Scientist: A tryptophan sits on a helix of our target, the DUF2949 domain-containing protein from Cyanophyceae, and an 80-residue minibinder is modelled against it.

The target sequence is: MSPSEQNQKLVRFLQQELNIPAESIALVQRHPELPYSSFPMLLWRYGLITIGQLERIFDWLDHSLCHSANQL

The starting binder is: QYLVLLIFDSKGRVRPSEYPVEKISGVVAEEYYGHIITRFRYKDSTIFIVKDSKGNIIAAYDNDNDILRALLRIRAIARQ

Structure prediction before any mutation:
Amino acid sequence: MSPSEQNQKLVRFLQQELNIPAESIALVQRHPELPYSSFPMLLWRYGLITIGQLERIFDWLDHSLCHSANQL
Amino acid sequence: QYLVLLIFDSKGRVRPSEYPVEKISGVVAEEYYGHIITRFRYKDSTIFIVKDSKGNIIAAYDNDNDILRALLRIRAIARQ
Repeated sequence: MSPSEQNQKLVRFLQQELNIPAESIALVQRHPELPYSSFPMLLWRYGLITIGQLERIFDWLDHSLCHSANQL
Repeated sequence: QYLVLLIFDSKGRVRPSEYPVEKISGVVAEEYYGHIITRFRYKDSTIFIVKDSKGNIIAAYDNDNDILRALLRIRAIARQ
């Protein structure tokens, strides 16, 4: 899965499963640090998600990355 | 009036760092599997502190990758 496709799926997960406001997601998407920091870590570091929500994102990422690696 | 931390890197090496308490801002603490995960802002950086359930500082980190790795280790141990 390409990085762009993974990011789109992550944003959907944030909105649909974690109910993160679109405004919060957009704020981080425009952040100049984004190329050098991971999107979930920026969300957490800026107080936009809790550590429990961060854990759910990591669980989702682990599943997604493992699935993508298996497809090649 | 200094907070003194041993900052851990990805290879487990430590360095001492001192943070003037009056220059620290944005303090947040959250519980995670019997640990207290604290972060604060200092200048352009975020500093992370991991405390055990008794409040003892057991590690500190100055970047996202190192704290992420610590959180994943805490989770992995807790889920054994």

Colleague: That is the target's Trp44, on a surface shared with Met41, Arg45, Ile51, Phe58 and several acidic residues. Every structure and verdict here comes from computation, with no measured affinity behind it.

Scientist: How does D64H, on the binder's helix, compare with the start?

Colleague: It is predicted to do far worse. Asp64 forms a salt bridge with the target's Arg45, hydrogen-bonds to Ser37 and rests on Met41. Histidine trades these for a hydrogen bond to Ser38, probably a poor substitute for the charge pair.

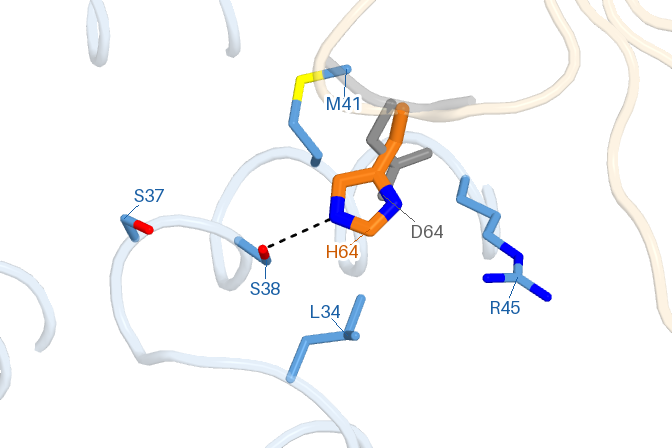
D64H beside target Ser37, Ser38, Met41 and Arg45, with the old side chain gray, the new one orange and target residues blue. These views use one predicted model apiece and draw its polar contacts as dashes; some don't hold up in repeat predictions, and the text doesn't count them.

Scientist: Would L71R, on the same helix, tighten or loosen the binder's hold?

Colleague: The prediction is a much looser hold. Leu71 lies against the target's Trp44 and Ile51, while the arginine variant has no reliable bound structure. A charge is probably unwelcome among those nonpolar groups.

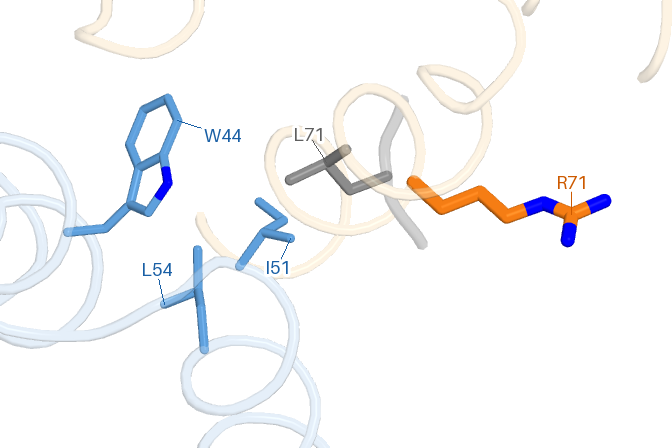
L71R with target Trp44, Ile51 and Leu54.

Scientist: Does the L71F variant hold on as well?

Colleague: Yes, and better in the model, so it becomes the working design. The ring gives up Trp44 but keeps the target's Ile51 and reaches Leu54, Glu55 and Phe58. That wider coverage may help in this setting.

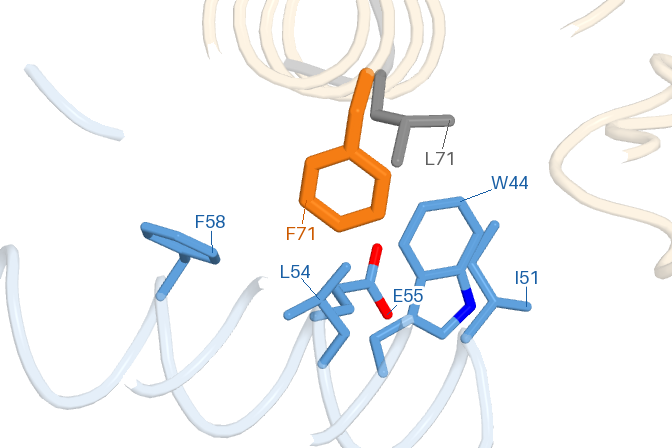
L71F with target Trp44, Ile51, Leu54, Glu55 and Phe58.

Scientist: Does R75K, a helical turn along, improve binding?

Colleague: No, predicted binding is far worse. Arg75 forms salt bridges with the target's Asp59 and Asp62, and with lysine the binder cannot be placed confidently. The charge is unchanged, so arginine's reach and broad tip may matter.

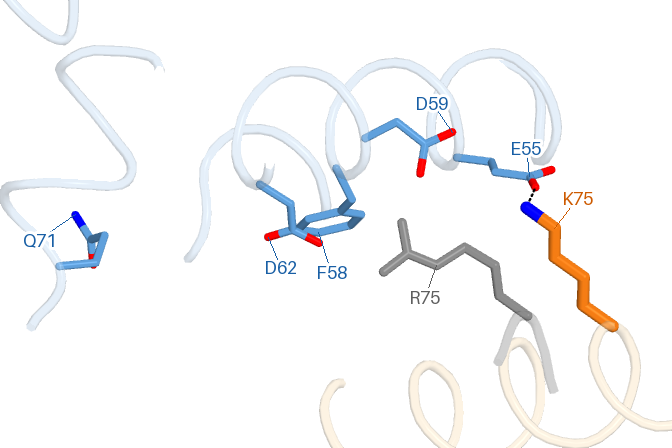
R75K with target Glu55, Phe58, Asp59 and Asp62.

Scientist: How does the neighboring helix substitution L72V compare?

Colleague: It probably falls far short of the working design. Leu72 only grazes the target's Phe58, and valine makes no consistent contact. Binder Tyr33 also loses Glu55, and Asp64 its hydrogen bond to Ser37. Valine suits helices less well and may shift this one, since the small local loss hardly explains the drop.

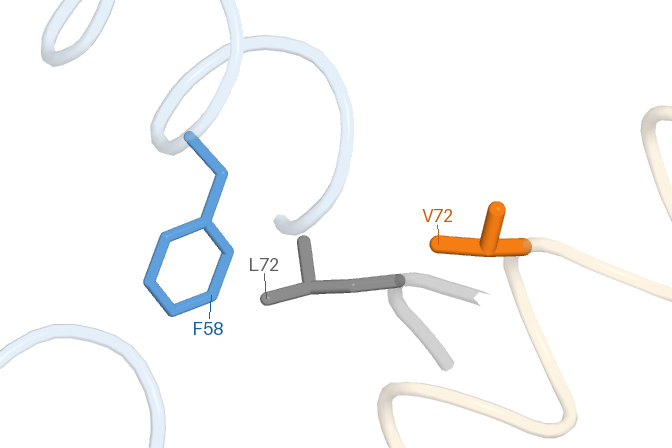
L72V with target Phe58.

Scientist: Would I67M, also in the helix, help or hurt?

Colleague: It is predicted to help, and joins Phe71 in the working design. Ile67 touches the target's Trp44, while methionine touches both Trp44 and Met41. Its longer, flexible chain plausibly fits this nonpolar surface better.

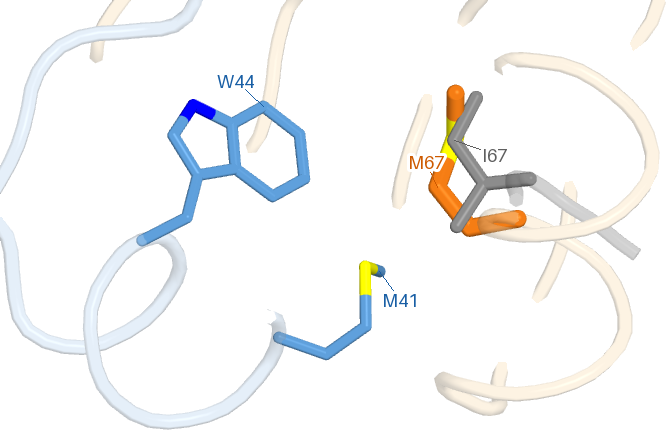
I67M with target Met41 and Trp44.

Scientist: Does the D64A variant keep its grip?

Colleague: No, it is expected to hold less well. Alanine just brushes the target's Ser37 and Met41, losing the hydrogen bond and the Arg45 salt bridge. As with histidine, the missing carboxylate seems costly, even though aspartate sits near the like charge of target Glu33.

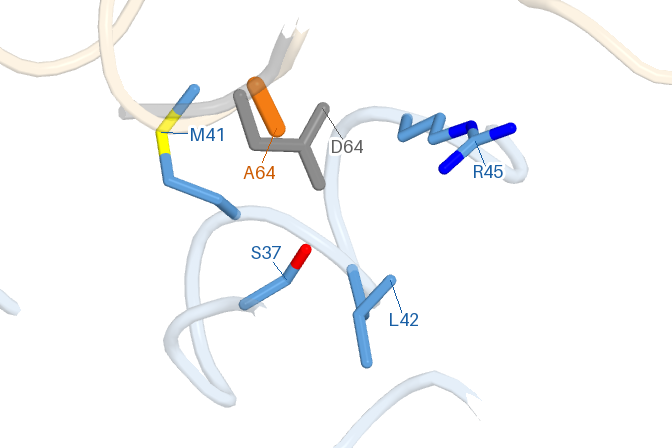
D64A with target Ser37, Met41, Leu42 and Arg45.

Scientist: Does L68E, in the same helix, improve binding?

Colleague: Yes, in the prediction, and it is carried forward with Phe71 and Met67. Glutamate keeps leucine's contacts with the target's Met41 and Phe58 and adds a hydrogen bond to Ser38. Its carbon stem apparently supplies the packing while its tip finds a polar partner.

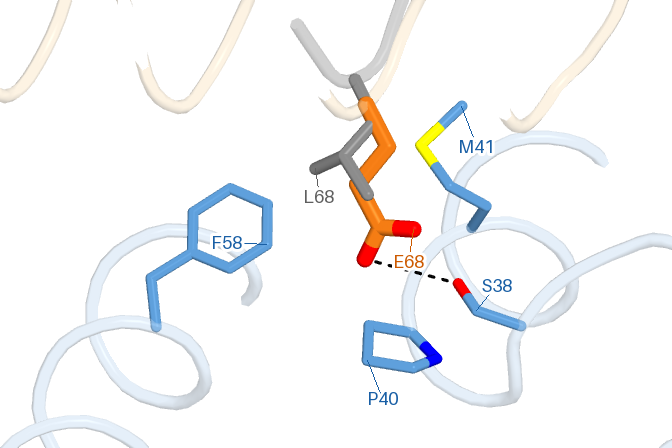
L68E with target Ser38, Pro40, Met41 and Phe58.

Scientist: How does F48D, in the binder's fifth strand, measure up?

Colleague: It probably underperforms the working design. Phe48 lies against the target's Met41, Trp44 and Arg45. Aspartate offers only a hydrogen bond to Trp44, while binder Glu30 loses its own bond to that residue. The ring's broad surface is likely missed.

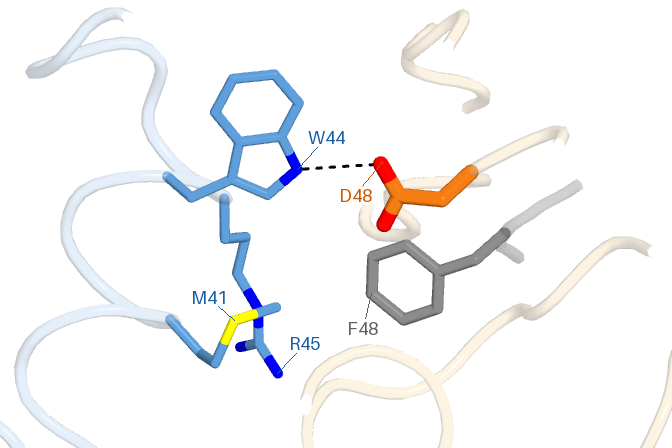
F48D with target Met41, Trp44 and Arg45.

Scientist: Would I37M, in the fourth strand, be better or worse?

Colleague: Neither, according to the prediction, so Ile37 stays. Both side chains rest on the target's Trp44 and Ile51, and packing gains and losses elsewhere seem to cancel.

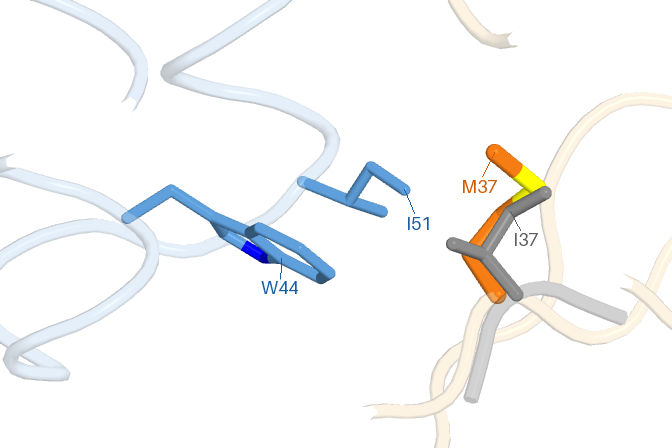
I37M with target Trp44 and Ile51.

Scientist: Does the binder hold on as well with F71L, restoring the original leucine?

Colleague: Yes, about as well in the model, and Phe71 stays. By now the ring contacts the target's Met41, Trp44, Ile51, Leu54 and Phe58, which leucine only skims. The contacts don't explain the tie. Perhaps the ring's earlier advantage matters less with Met67 and Glu68 present.

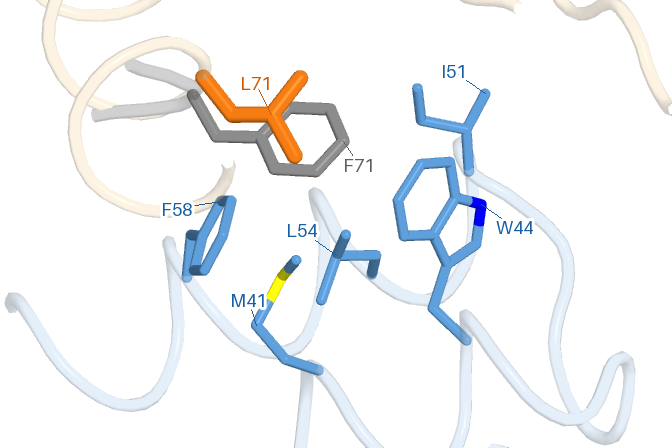
F71L with target Met41, Trp44, Ile51, Leu54 and Phe58.

Scientist: Does F48L improve binding?

Colleague: No, it makes predicted binding much worse. Leucine scarcely reaches the target's Trp44 and leaves Met41 and Arg45, and binder Arg39 stops packing against Arg45. Being nonpolar seems insufficient without the ring's size and shape, though why leucine fares worse than aspartate is unclear.

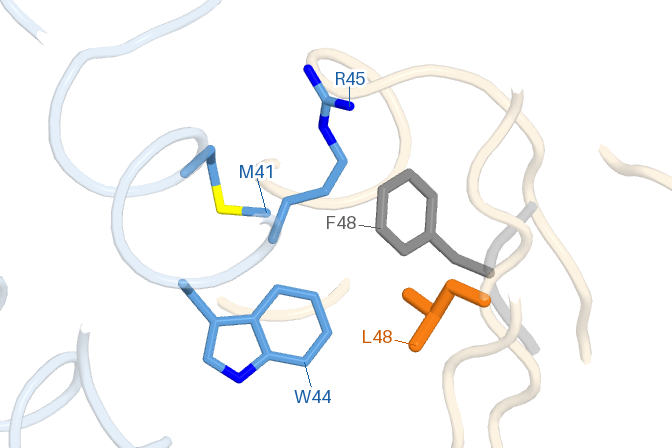
F48L with target Met41, Trp44 and Arg45.

Scientist: Where does R75L stand against the working design?

Colleague: Probably below it. Arg75 now pairs with the target's Glu55, Asp59 and Asp62 and leans on Phe58. Leucine retains only packing against Glu55, so the lost salt bridges are a likely cause. Lysine's earlier result suggests that charge is only part of arginine's contribution.

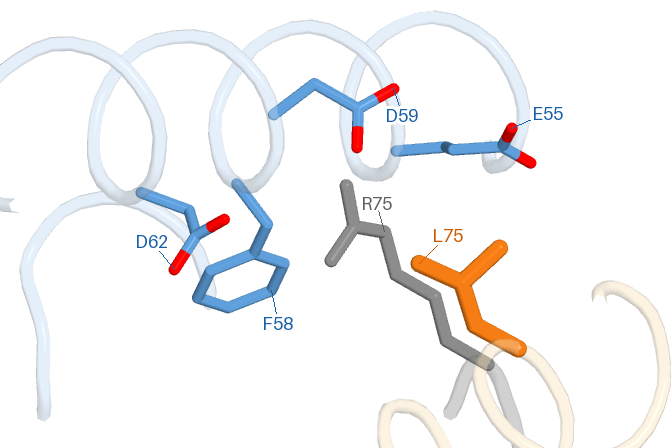
R75L with target Glu55, Phe58, Asp59 and Asp62.

Scientist: Would F71R strengthen or weaken binding?

Colleague: It is predicted to weaken it greatly. As with L71R, no trustworthy complex emerges, so there are no new contacts to read. The ring's nonpolar surroundings, from the target's Met41 to Phe58, presumably accommodate a charge poorly.

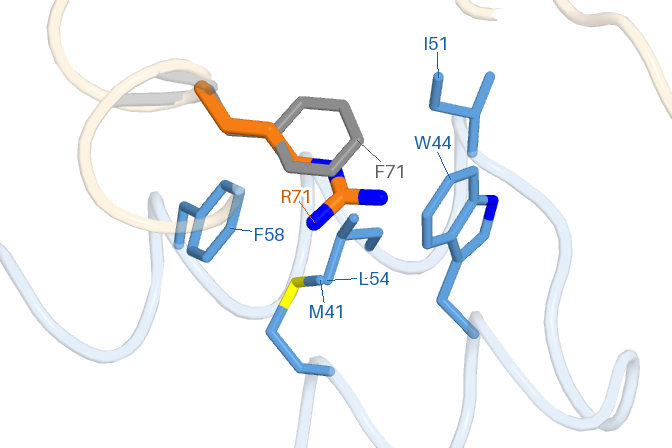
F71R laid onto the earlier design's pose, with target Met41, Trp44, Ile51, Leu54 and Phe58.

Scientist: Does the E68A variant hold on as well?

Colleague: No, its modelled hold is far weaker. Alanine still touches the target's Met41 but loses Phe58 and the Ser38 hydrogen bond. Taken with leucine's result, this suggests that both length and a polar tip count.

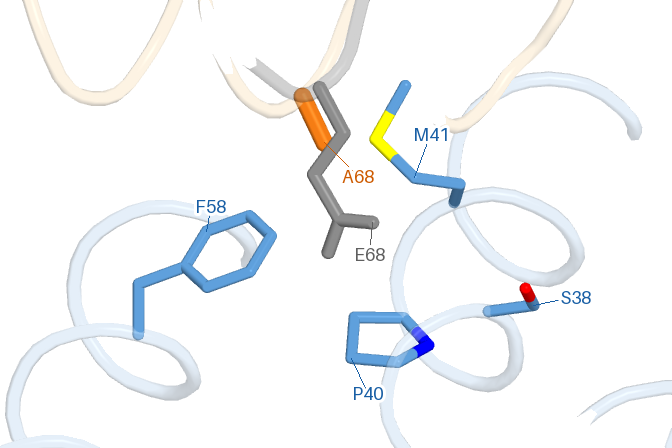
E68A with target Ser38, Pro40, Met41 and Phe58.

Scientist: Does F71V improve binding?

Colleague: No, it is predicted to be roughly neutral, and Phe71 remains. Valine keeps only the target's Ile51 and Phe58, while binder Met67 picks up Trp44, perhaps compensating. In this design, nonpolar character here seems more important than size.

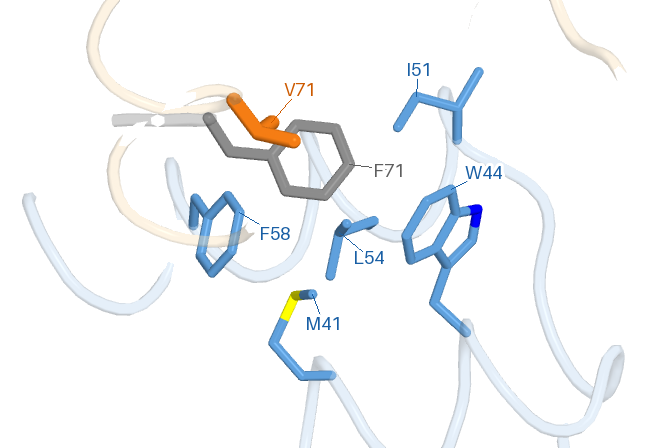
F71V with target Met41, Trp44, Ile51, Leu54 and Phe58.

Scientist: How does F48R compare?

Colleague: It probably trails the working design by a wide margin, and yields no dependable binding arrangement. It removes the ring from the target's Met41 and Trp44 and would bring a positive charge near Arg45. Either could contribute.

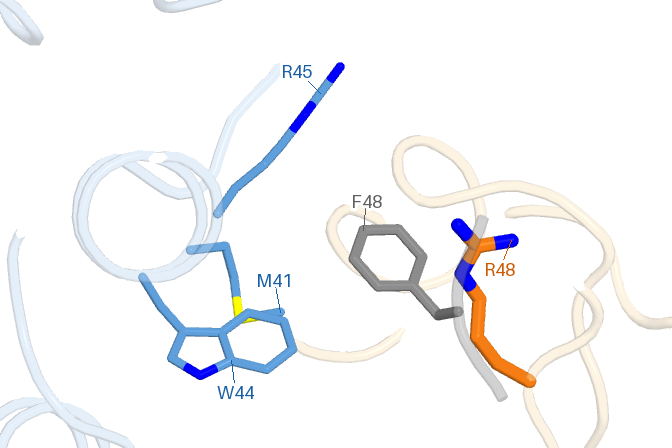
F48R with target Met41, Trp44 and Arg45.

Scientist: Would E30P, in the third strand, be better or worse?

Colleague: Worse, in the prediction. Glu30 hydrogen-bonds to the target's Trp44 and the backbone of Ile51, whereas proline keeps only the packing against Ile51. The lost bonds probably matter, and proline may also distort the strand.

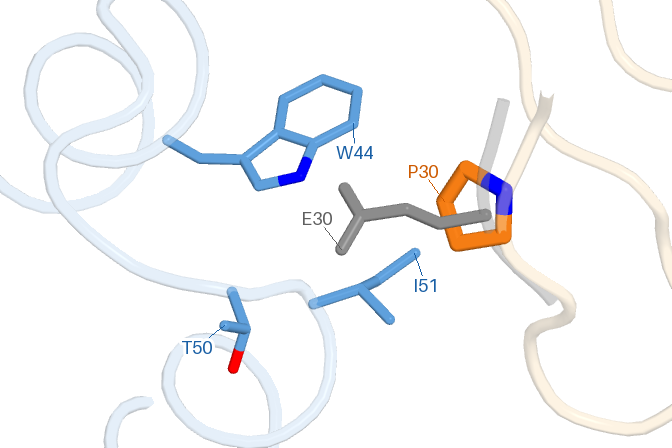
E30P with target Trp44, Thr50 and Ile51.

Scientist: Which design is best overall?

Colleague: The one carrying I67M/L68E/L71F. Its modelled interface is confident, and it is predicted to bind far better than the start.

Its sequence is: QYLVLLIFDSKGRVRPSEYPVEKISGVVAEEYYGHIITRFRYKDSTIFIVKDSKGNIIAAYDNDNDMERAFLRIRAIARQ

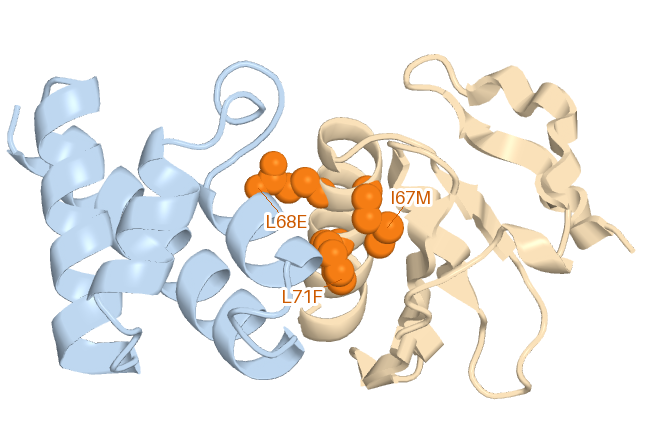
The whole final complex, with the target pale blue, the binder pale orange and the side chains that differ from the start as orange spheres.

Scientist: So what does this target want from a binder?

Colleague: The predictions favor a nonpolar center over the target's Met41, Trp44, Ile51 and Phe58. On the binder, that means an aromatic ring at 48, methionine at 67, isoleucine or methionine at 37, and a nonpolar residue at 71, where phenylalanine, leucine and valine are comparable once Met67 and Glu68 are in place.

Around that center, they favor specific polar partners: binder Asp64 for target Arg45 and Ser37, Glu68 for Ser38, Glu30 for Trp44 and the Ile51 backbone, and Arg75 for Glu55, Asp59 and Asp62. Binder Tyr32, Tyr33, Arg39 and Arg79 also make contacts, but no variant tests them.

They disfavor arginine at 48 or 71, smaller side chains at 48, 68 or 72, proline at 30, removing the acid at 64, and replacing Arg75, even with lysine.